A surface built from helices offers a binder an awkward mixture of chemistry. On this ESAT-6-like protein from Eubacteriales, greasy side chains such as L23, V30 and I60 lie among serines, glutamines and charged residues, near the ring of Y67. A binder has to cover the hydrocarbon without stranding the polar groups beside it.

The target sequence: MGTYMKVSTQRLEEDKAAIQNELKGISQSVEELSQEMQLLGQTWEGPAWAAFQNQAASDIENMQAIYEKLSAYISHMEYAAREYRTCENQVGNLIDRIRI

The starting binder, a nanobody: QVQLVESGGGSVQAGGSLRLSCVASGDIDSIKMVGWFRQAPGKEREGVAALDIIIDLAYYADSVKGRFTVSLDNAKNTVYLQMNSLKPEDTALYYCAARTNPDILRVLATDDWYWGQGTQVTVSA

Modelled complex:
Amino acid sequence: MGTYMKVSTQRLEEDKAAIQNELKGISQSVEELSQEMQLLGQTWEGPAWAAFQNQAASDIENMQAIYEKLSAYISHMEYAAREYRTCENQVGNLIDRIRI
Amino acid sequence: QVQLVESGGGSVQAGGSLRLSCVASGDIDSIKMVGWFRQAPGKEREGVAALDIIIDLAYYADSVKGRFTVSLDNAKNTVYLQMNSLKPEDTALYYCAARTNPDILRVLATDDWYWGQGTQVTVSA
Repeated sequence: MGTYMKVSTQRLEEDKAAIQNELKGISQSVEELSQEMQLLGQTWEGPAWAAFQNQAASDIENMQAIYEKLSAYISHMEYAAREYRTCENQVGNLIDRIRI
Repeated sequence: QVQLVESGGGSVQAGGSLRLSCVASGDIDSIKMVGWFRQAPGKEREGVAALDIIIDLAYYADSVKGRFTVSLDNAKNTVYLQMNSLKPEDTALYYCAARTNPDILRVLATDDWYWGQGTQVTVSA
């Protein structure tokens, strides 16, 4: 009870917002790189293009993997926030029952 | 399971506006993206707009960019598509869509969406 009452859902919301900002950056980078690859692929060809295309595809897949991991972390933070709120409500209800 | 119910379709003259609505229910906490697709007679279903609800970022097909706006009312679990400056080419059956996959590589592709039944939009010249 004491330890749980010291945890603030405000801190969880602030951390979630920071991660959401990082996710926006990742999404924008994926979009920009994908658009550049599409434009360059219209005119560029040969071994240098193939090497660049392979590196860009790898970078995009890595950014997608990071997006997935951070999105899962946001889901865990949302779950934790709900659990803390539920716990606080249950403690408050128990206290109300005791005090009459 | 995600359930989607569209409304707001109808007939309008070119240059007109319509607002489509879609109410989501069921396992809505798992939804990562919402969107709108359309299918004209004899054509394949195509992506129109999508909203990444984790970061509040909208994506649009080039053919509708600047004319259509996707949005979400979290309190009502309702997705909207505001369609302005409608053209006869926008005539189609419009589907509300939701996705639980956080994949950002092919946002407007038709893979891995839950679909509504569709609402008809008809734009006359």

Residues are numbered sequentially along each chain, without an antibody numbering scheme. A script chose the mutations, all in the nanobody, and each step was compared with the running best. Every structure and outcome here was predicted rather than measured, so real binding may differ.

Step 1 was D52S+L105F. In CDR2, D52 had hydrogen-bonded to target Y67, while L105 in CDR3 lay against target I60 and Q64. The pair ranked far worse, and no reliable pose emerged. Serine may have been too short to reach the tyrosine, or phenylalanine too bulky for its spot.

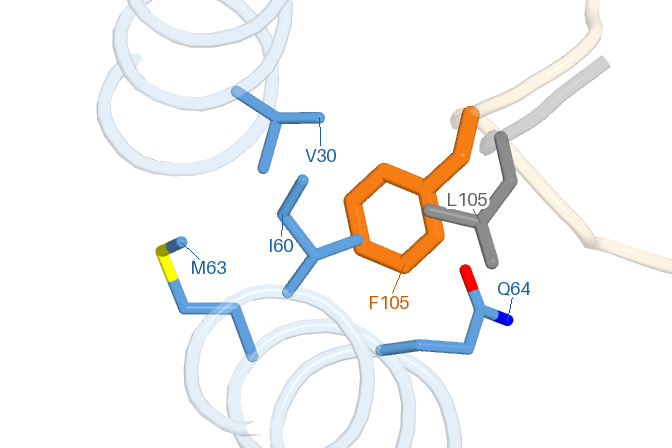
L105F near target V30, I60, M63 and Q64, with the old side chain gray, the new one orange and target residues blue. Here and below, any dashes link polar atoms that lie close in one sampled model; the discussion ignores those that don't recur across predictions.

Step 2, I55Y, replaced a CDR2 isoleucine that rested on target Q20, L23 and K24. It was predicted to be severely damaging. The nanobody could no longer be placed with confidence, suggesting that this patch had little room for an aromatic ring.

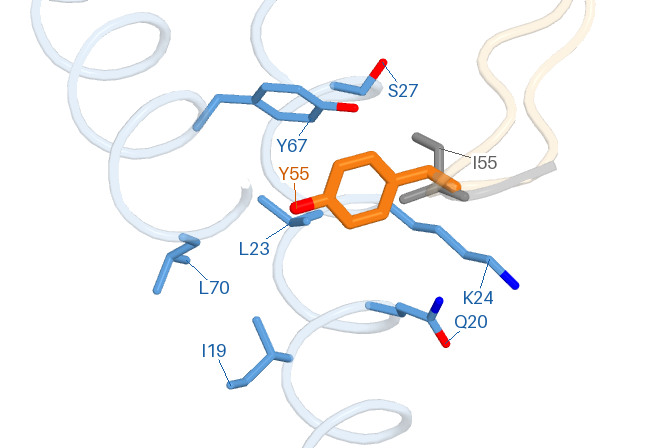
I55Y, overlaid on the earlier pose, near target Q20, L23 and K24.

Step 3 made P102V+I104L in CDR3. P102 had leaned on target Y67 and E68, and I104 on S27, V30 and Y67, with a backbone hydrogen bond to Q64. This design ranked better and became the running best. V102 stayed against Y67 and formed its own backbone bond to Q64. L104 kept the isoleucine's contacts and also pressed against Q64, while neighboring L105 reached target V30. Removing proline frees a backbone NH, and leucine branches farther from the backbone than isoleucine, so either could have improved the fit.

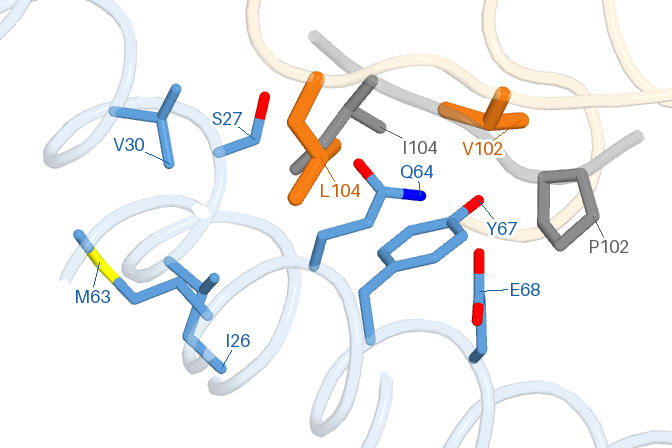
P102V and I104L among target S27, V30, Q64, Y67 and E68.

In step 4, V107P altered a CDR3 residue with no lasting hold on the target. The result was superior by the score and was carried forward. Proline made no steady contact either. It may have stiffened the loop in a useful shape, but the contacts do not explain the gain.

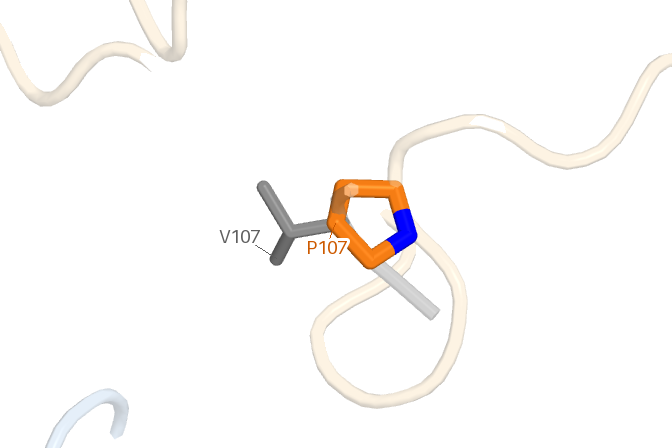
V107P, with no target residue near enough to draw.

Step 5 combined Y59R+V102A. Y59 in CDR2 had hydrogen-bonded to target S27, and V102 had engaged Q64 and Y67. The combination ranked worse. R59 only grazed S27 and E31, whereas A102 retained the valine's contacts and added a backbone bond to E68. Losing the tyrosine's hydrogen bond seemed the likelier cost.

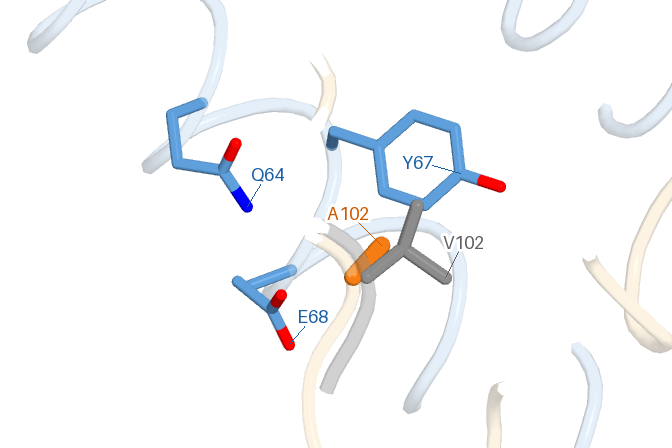
V102A beside target Q64, Y67 and E68.

Step 6 tried K32R in CDR1. This lysine, originally hydrogen-bonded to target S75, now rested against S71. Despite preserving the charge, the mutation was far inferior by the score. R32 hydrogen-bonded to S71 and binder I54 picked up target I74, so the contacts offer no explanation for the drop.

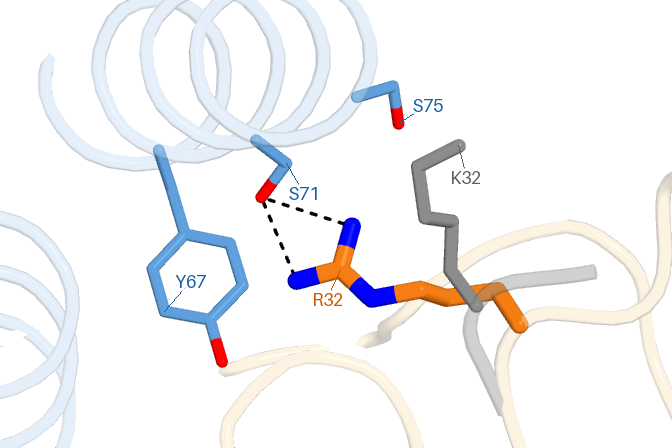
K32R near target Y67, S71 and S75.

T100K, in step 7, changed a CDR3 residue that had no consistent target contact. It was predicted to be tolerated, ranking about level, and was not kept. The lysine found no partner either, which probably explains the indifference.

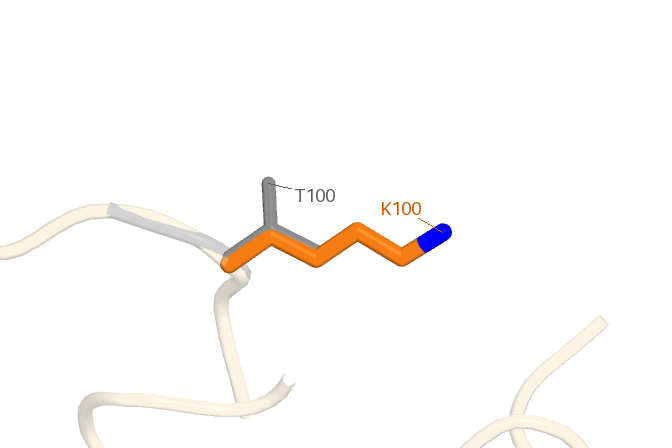
T100K, with no target residue in drawing range.

Step 8 paired L57F+V102I. L57 in CDR2 had just brushed target S27, while V102 sat on Y67 and bonded to Q64. The design ranked worse. I102 preserved the valine's contacts, and F57 settled on target S27 and Q28, but binder Y59 lost its hydrogen bond to S27 and L104 lost its packing there. The new ring may have crowded its neighbors off that serine.

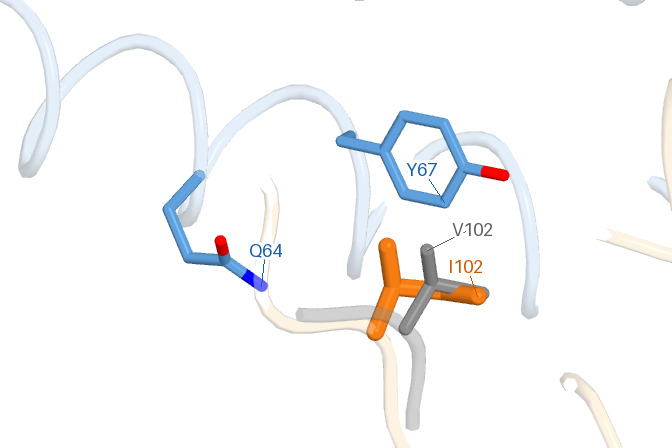
V102I next to target Q64 and Y67.

Step 9 introduced L57T+D103Q, at residues that lightly touched target S27 and Q64, respectively. The ranking was essentially unchanged, and the running best stayed. T57 had no steady contact and Q103 still only skimmed Q64, so apparently little was lost or gained.

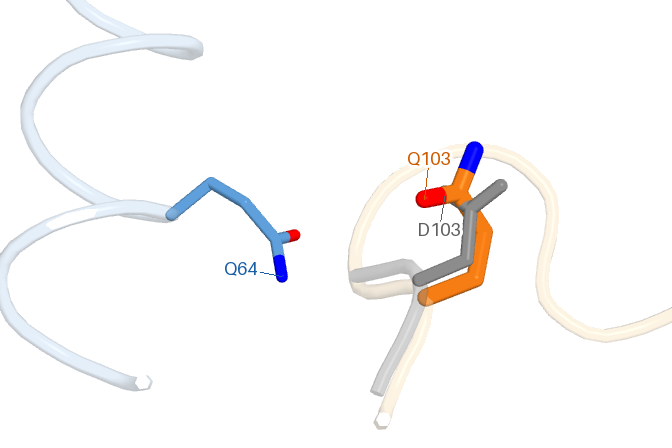
D103Q beside target Q64.

Step 10 was I54N+L104N. I54 in CDR2 had bonded through its backbone to target Q20, and L104 had nestled among S27, V30, Q64 and Y67. The pair was predicted to be highly damaging, leaving no trustworthy pose. Asparagine resembles leucine in size, but burying its amide against V30 and Y67 would probably be costly. I54N may also have contributed.

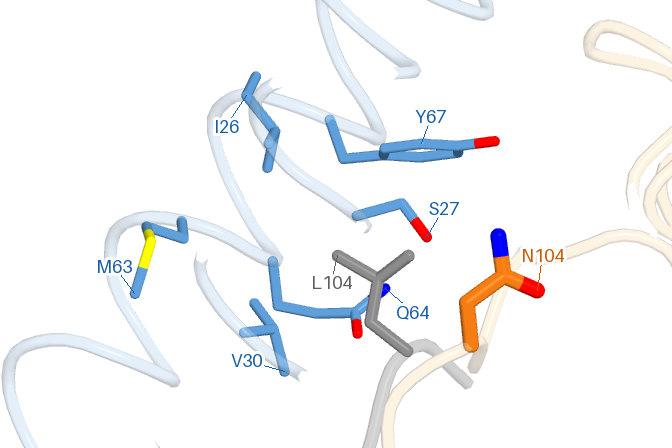
L104N, overlaid on the earlier pose, among target S27, V30, Q64 and Y67.

In step 11, K32R+L104F replaced the lysine on target S71 and the same nestled leucine. It ranked far worse, with no dependable placement. Since K32R had already done great harm alone, this said little about phenylalanine at 104.

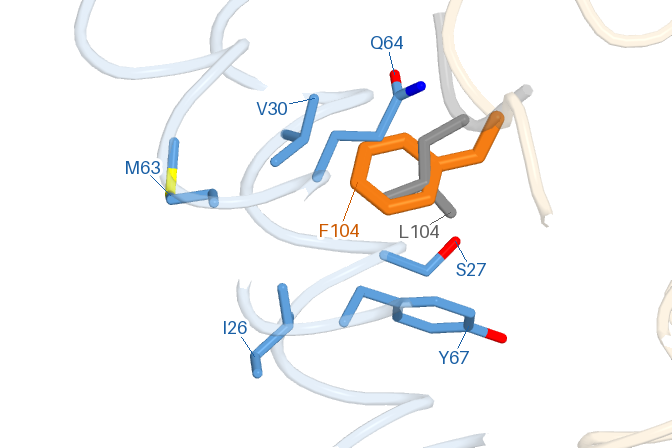
L104F among target I26, S27, V30, M63, Q64 and Y67.

Step 12 returned to CDR2 with D52N+I55F, changing the partner of target Y67 and the isoleucine on Q20, L23 and K24. The variant was greatly inferior by the score, and its pose was uncertain. Like I55Y, it put a ring at 55, hinting that shape mattered more than tyrosine's hydroxyl. Removing the charge at 52 could also have weakened the hydrogen bond.

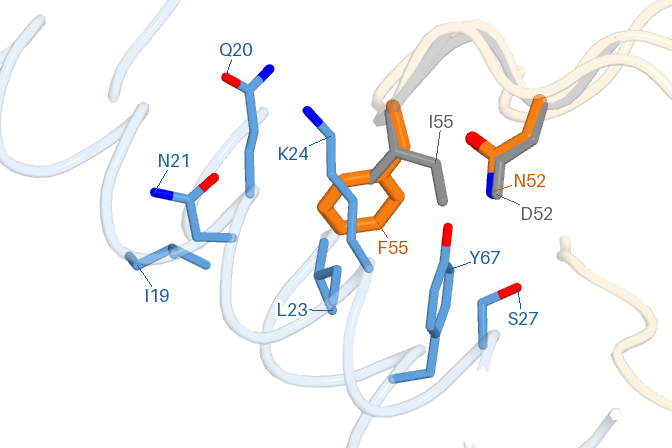
D52N and I55F, overlaid on the earlier pose, near target Q20, L23, K24 and Y67.

Step 13 brought L57K+N101Y. L57 had made only glancing contact with target S27, and N101 in CDR3 had no stable partner. The pair was predicted to be advantageous and became the running best. K57 hydrogen-bonded to S27 and formed a salt bridge with target E31, although binder I55 slipped off Q20. Y101 made no steady contact. Lysine's reach and positive charge suited this polar, acidic edge, making it the more plausible source of the gain.

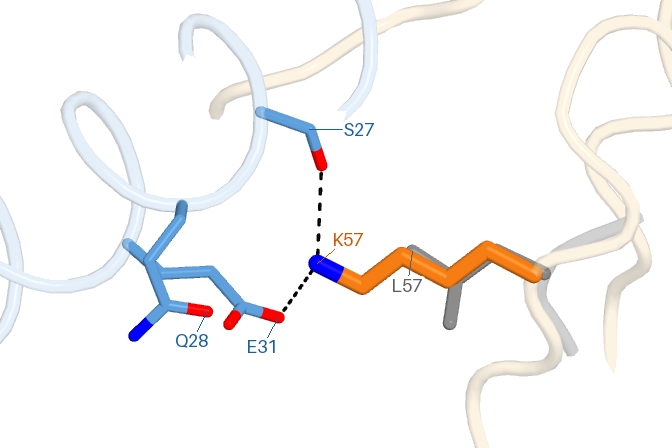
L57K beside target S27, Q28 and E31.

Step 14, A58T+Y101N, changed a CDR2 alanine and the new tyrosine, neither in regular contact with the target. It ranked about the same and was not adopted. T58 stayed clear, and N101 merely brushed target E68. This supported the idea that K57 mattered more than Y101, though A58T kept the comparison from being clean.

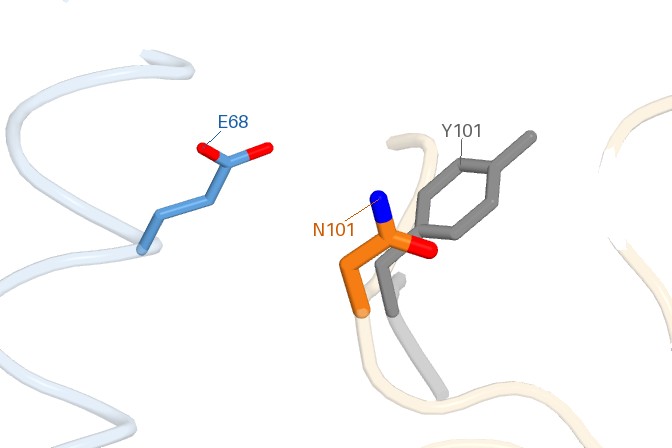
Y101N near target E68.

Step 15 applied Y59W+L104A to the tyrosine bonded to target S27 and the leucine among S27, V30, Q64 and Y67. The design ranked much worse. W59 scarcely reached S27 and E31, and A104 touched only V30. Binder K57 also lost its hydrogen bond to S27, and V102 its bond to Q64. Alanine probably left a gap while tryptophan could not replace the hydroxyl, loosening both loops.

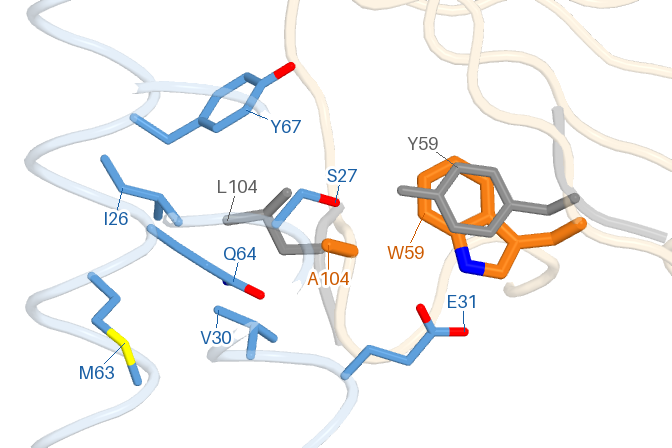
Y59W and L104A near target S27, V30, E31, Q64 and Y67.

Step 16 restored starting residues with K57L+L104I. K57 had engaged target S27 and E31, and L104 had spanned S27, V30, Q64 and Y67. The reversal was inferior by the score. L57 gave up the salt bridge and hydrogen bond, and I104 no longer reached S27. Binder I55 regained Q20, but K32 left S71 and Y59 lost its bond to S27. The weakened grip around S27 was a likely cause, though the blame could not be divided.

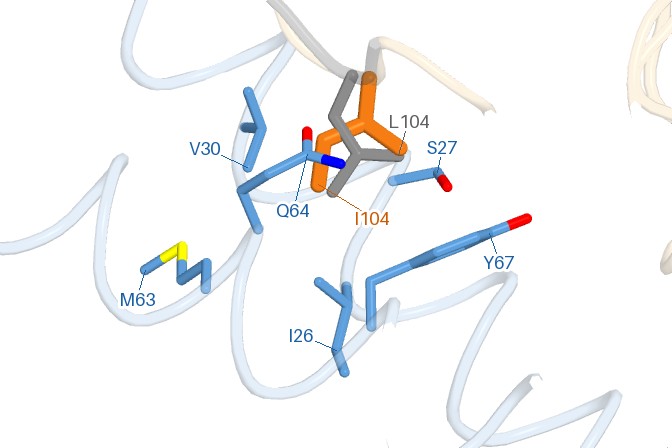
L104I among target S27, V30, Q64 and Y67.

Step 17 tried Y59G+L104M, again replacing the hydrogen-bonding partner of target S27 and the leucine between V30 and Y67. It was predicted to be damaging. M104 kept all the leucine's contacts and extended to target I26, while G59 made no steady contact. That pointed toward the missing tyrosine, although methionine's flexibility might also have cost something.

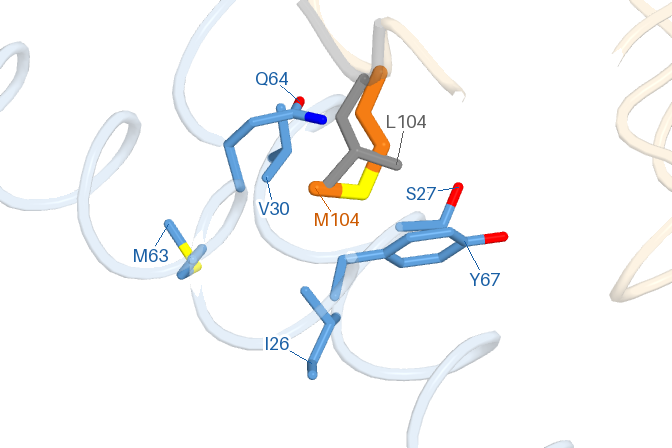
L104M among target I26, S27, V30, Q64 and Y67.

The best design overall came from step 13 and carried L57K+N101Y+P102V+I104L+V107P. It ranked far better than the start, with a moderately confident predicted interface.

Its sequence: QVQLVESGGGSVQAGGSLRLSCVASGDIDSIKMVGWFRQAPGKEREGVAALDIIIDKAYYADSVKGRFTVSLDNAKNTVYLQMNSLKPEDTALYYCAARTYVDLLRPLATDDWYWGQGTQVTVSA

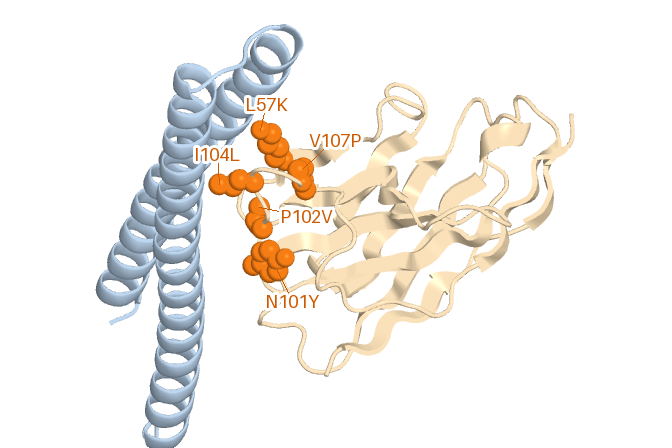
The final complex, with the target pale blue, the binder pale orange and side chains that differ from the start as orange spheres.

For this target, the predictions favor a medium-sized aliphatic center with well-placed polar groups around it. In CDR3, that means leucine at 104 against target S27, V30, Q64 and Y67, valine at 102 on Y67, and backbone bonds from both to Q64. Leucine at 105 covers target I60, and proline is favored at 107, away from the interface. In CDR2, the preferred arrangement has D52 bonded to target Y67, the I54 backbone to Q20, and I55 resting on L23 and K24. The polar edge appears to want lysine at 57 for target S27 and E31, and tyrosine at 59 for S27. Binder positions 58, 100, 101 and 103 look more forgiving.

The clearest things to avoid, by these predictions, are arginine in place of the binder's K32 and an aromatic ring at 55. Replacing D52 or Y59, or making 104 tiny or polar, also looks risky, although those mutations were only ever tried alongside others.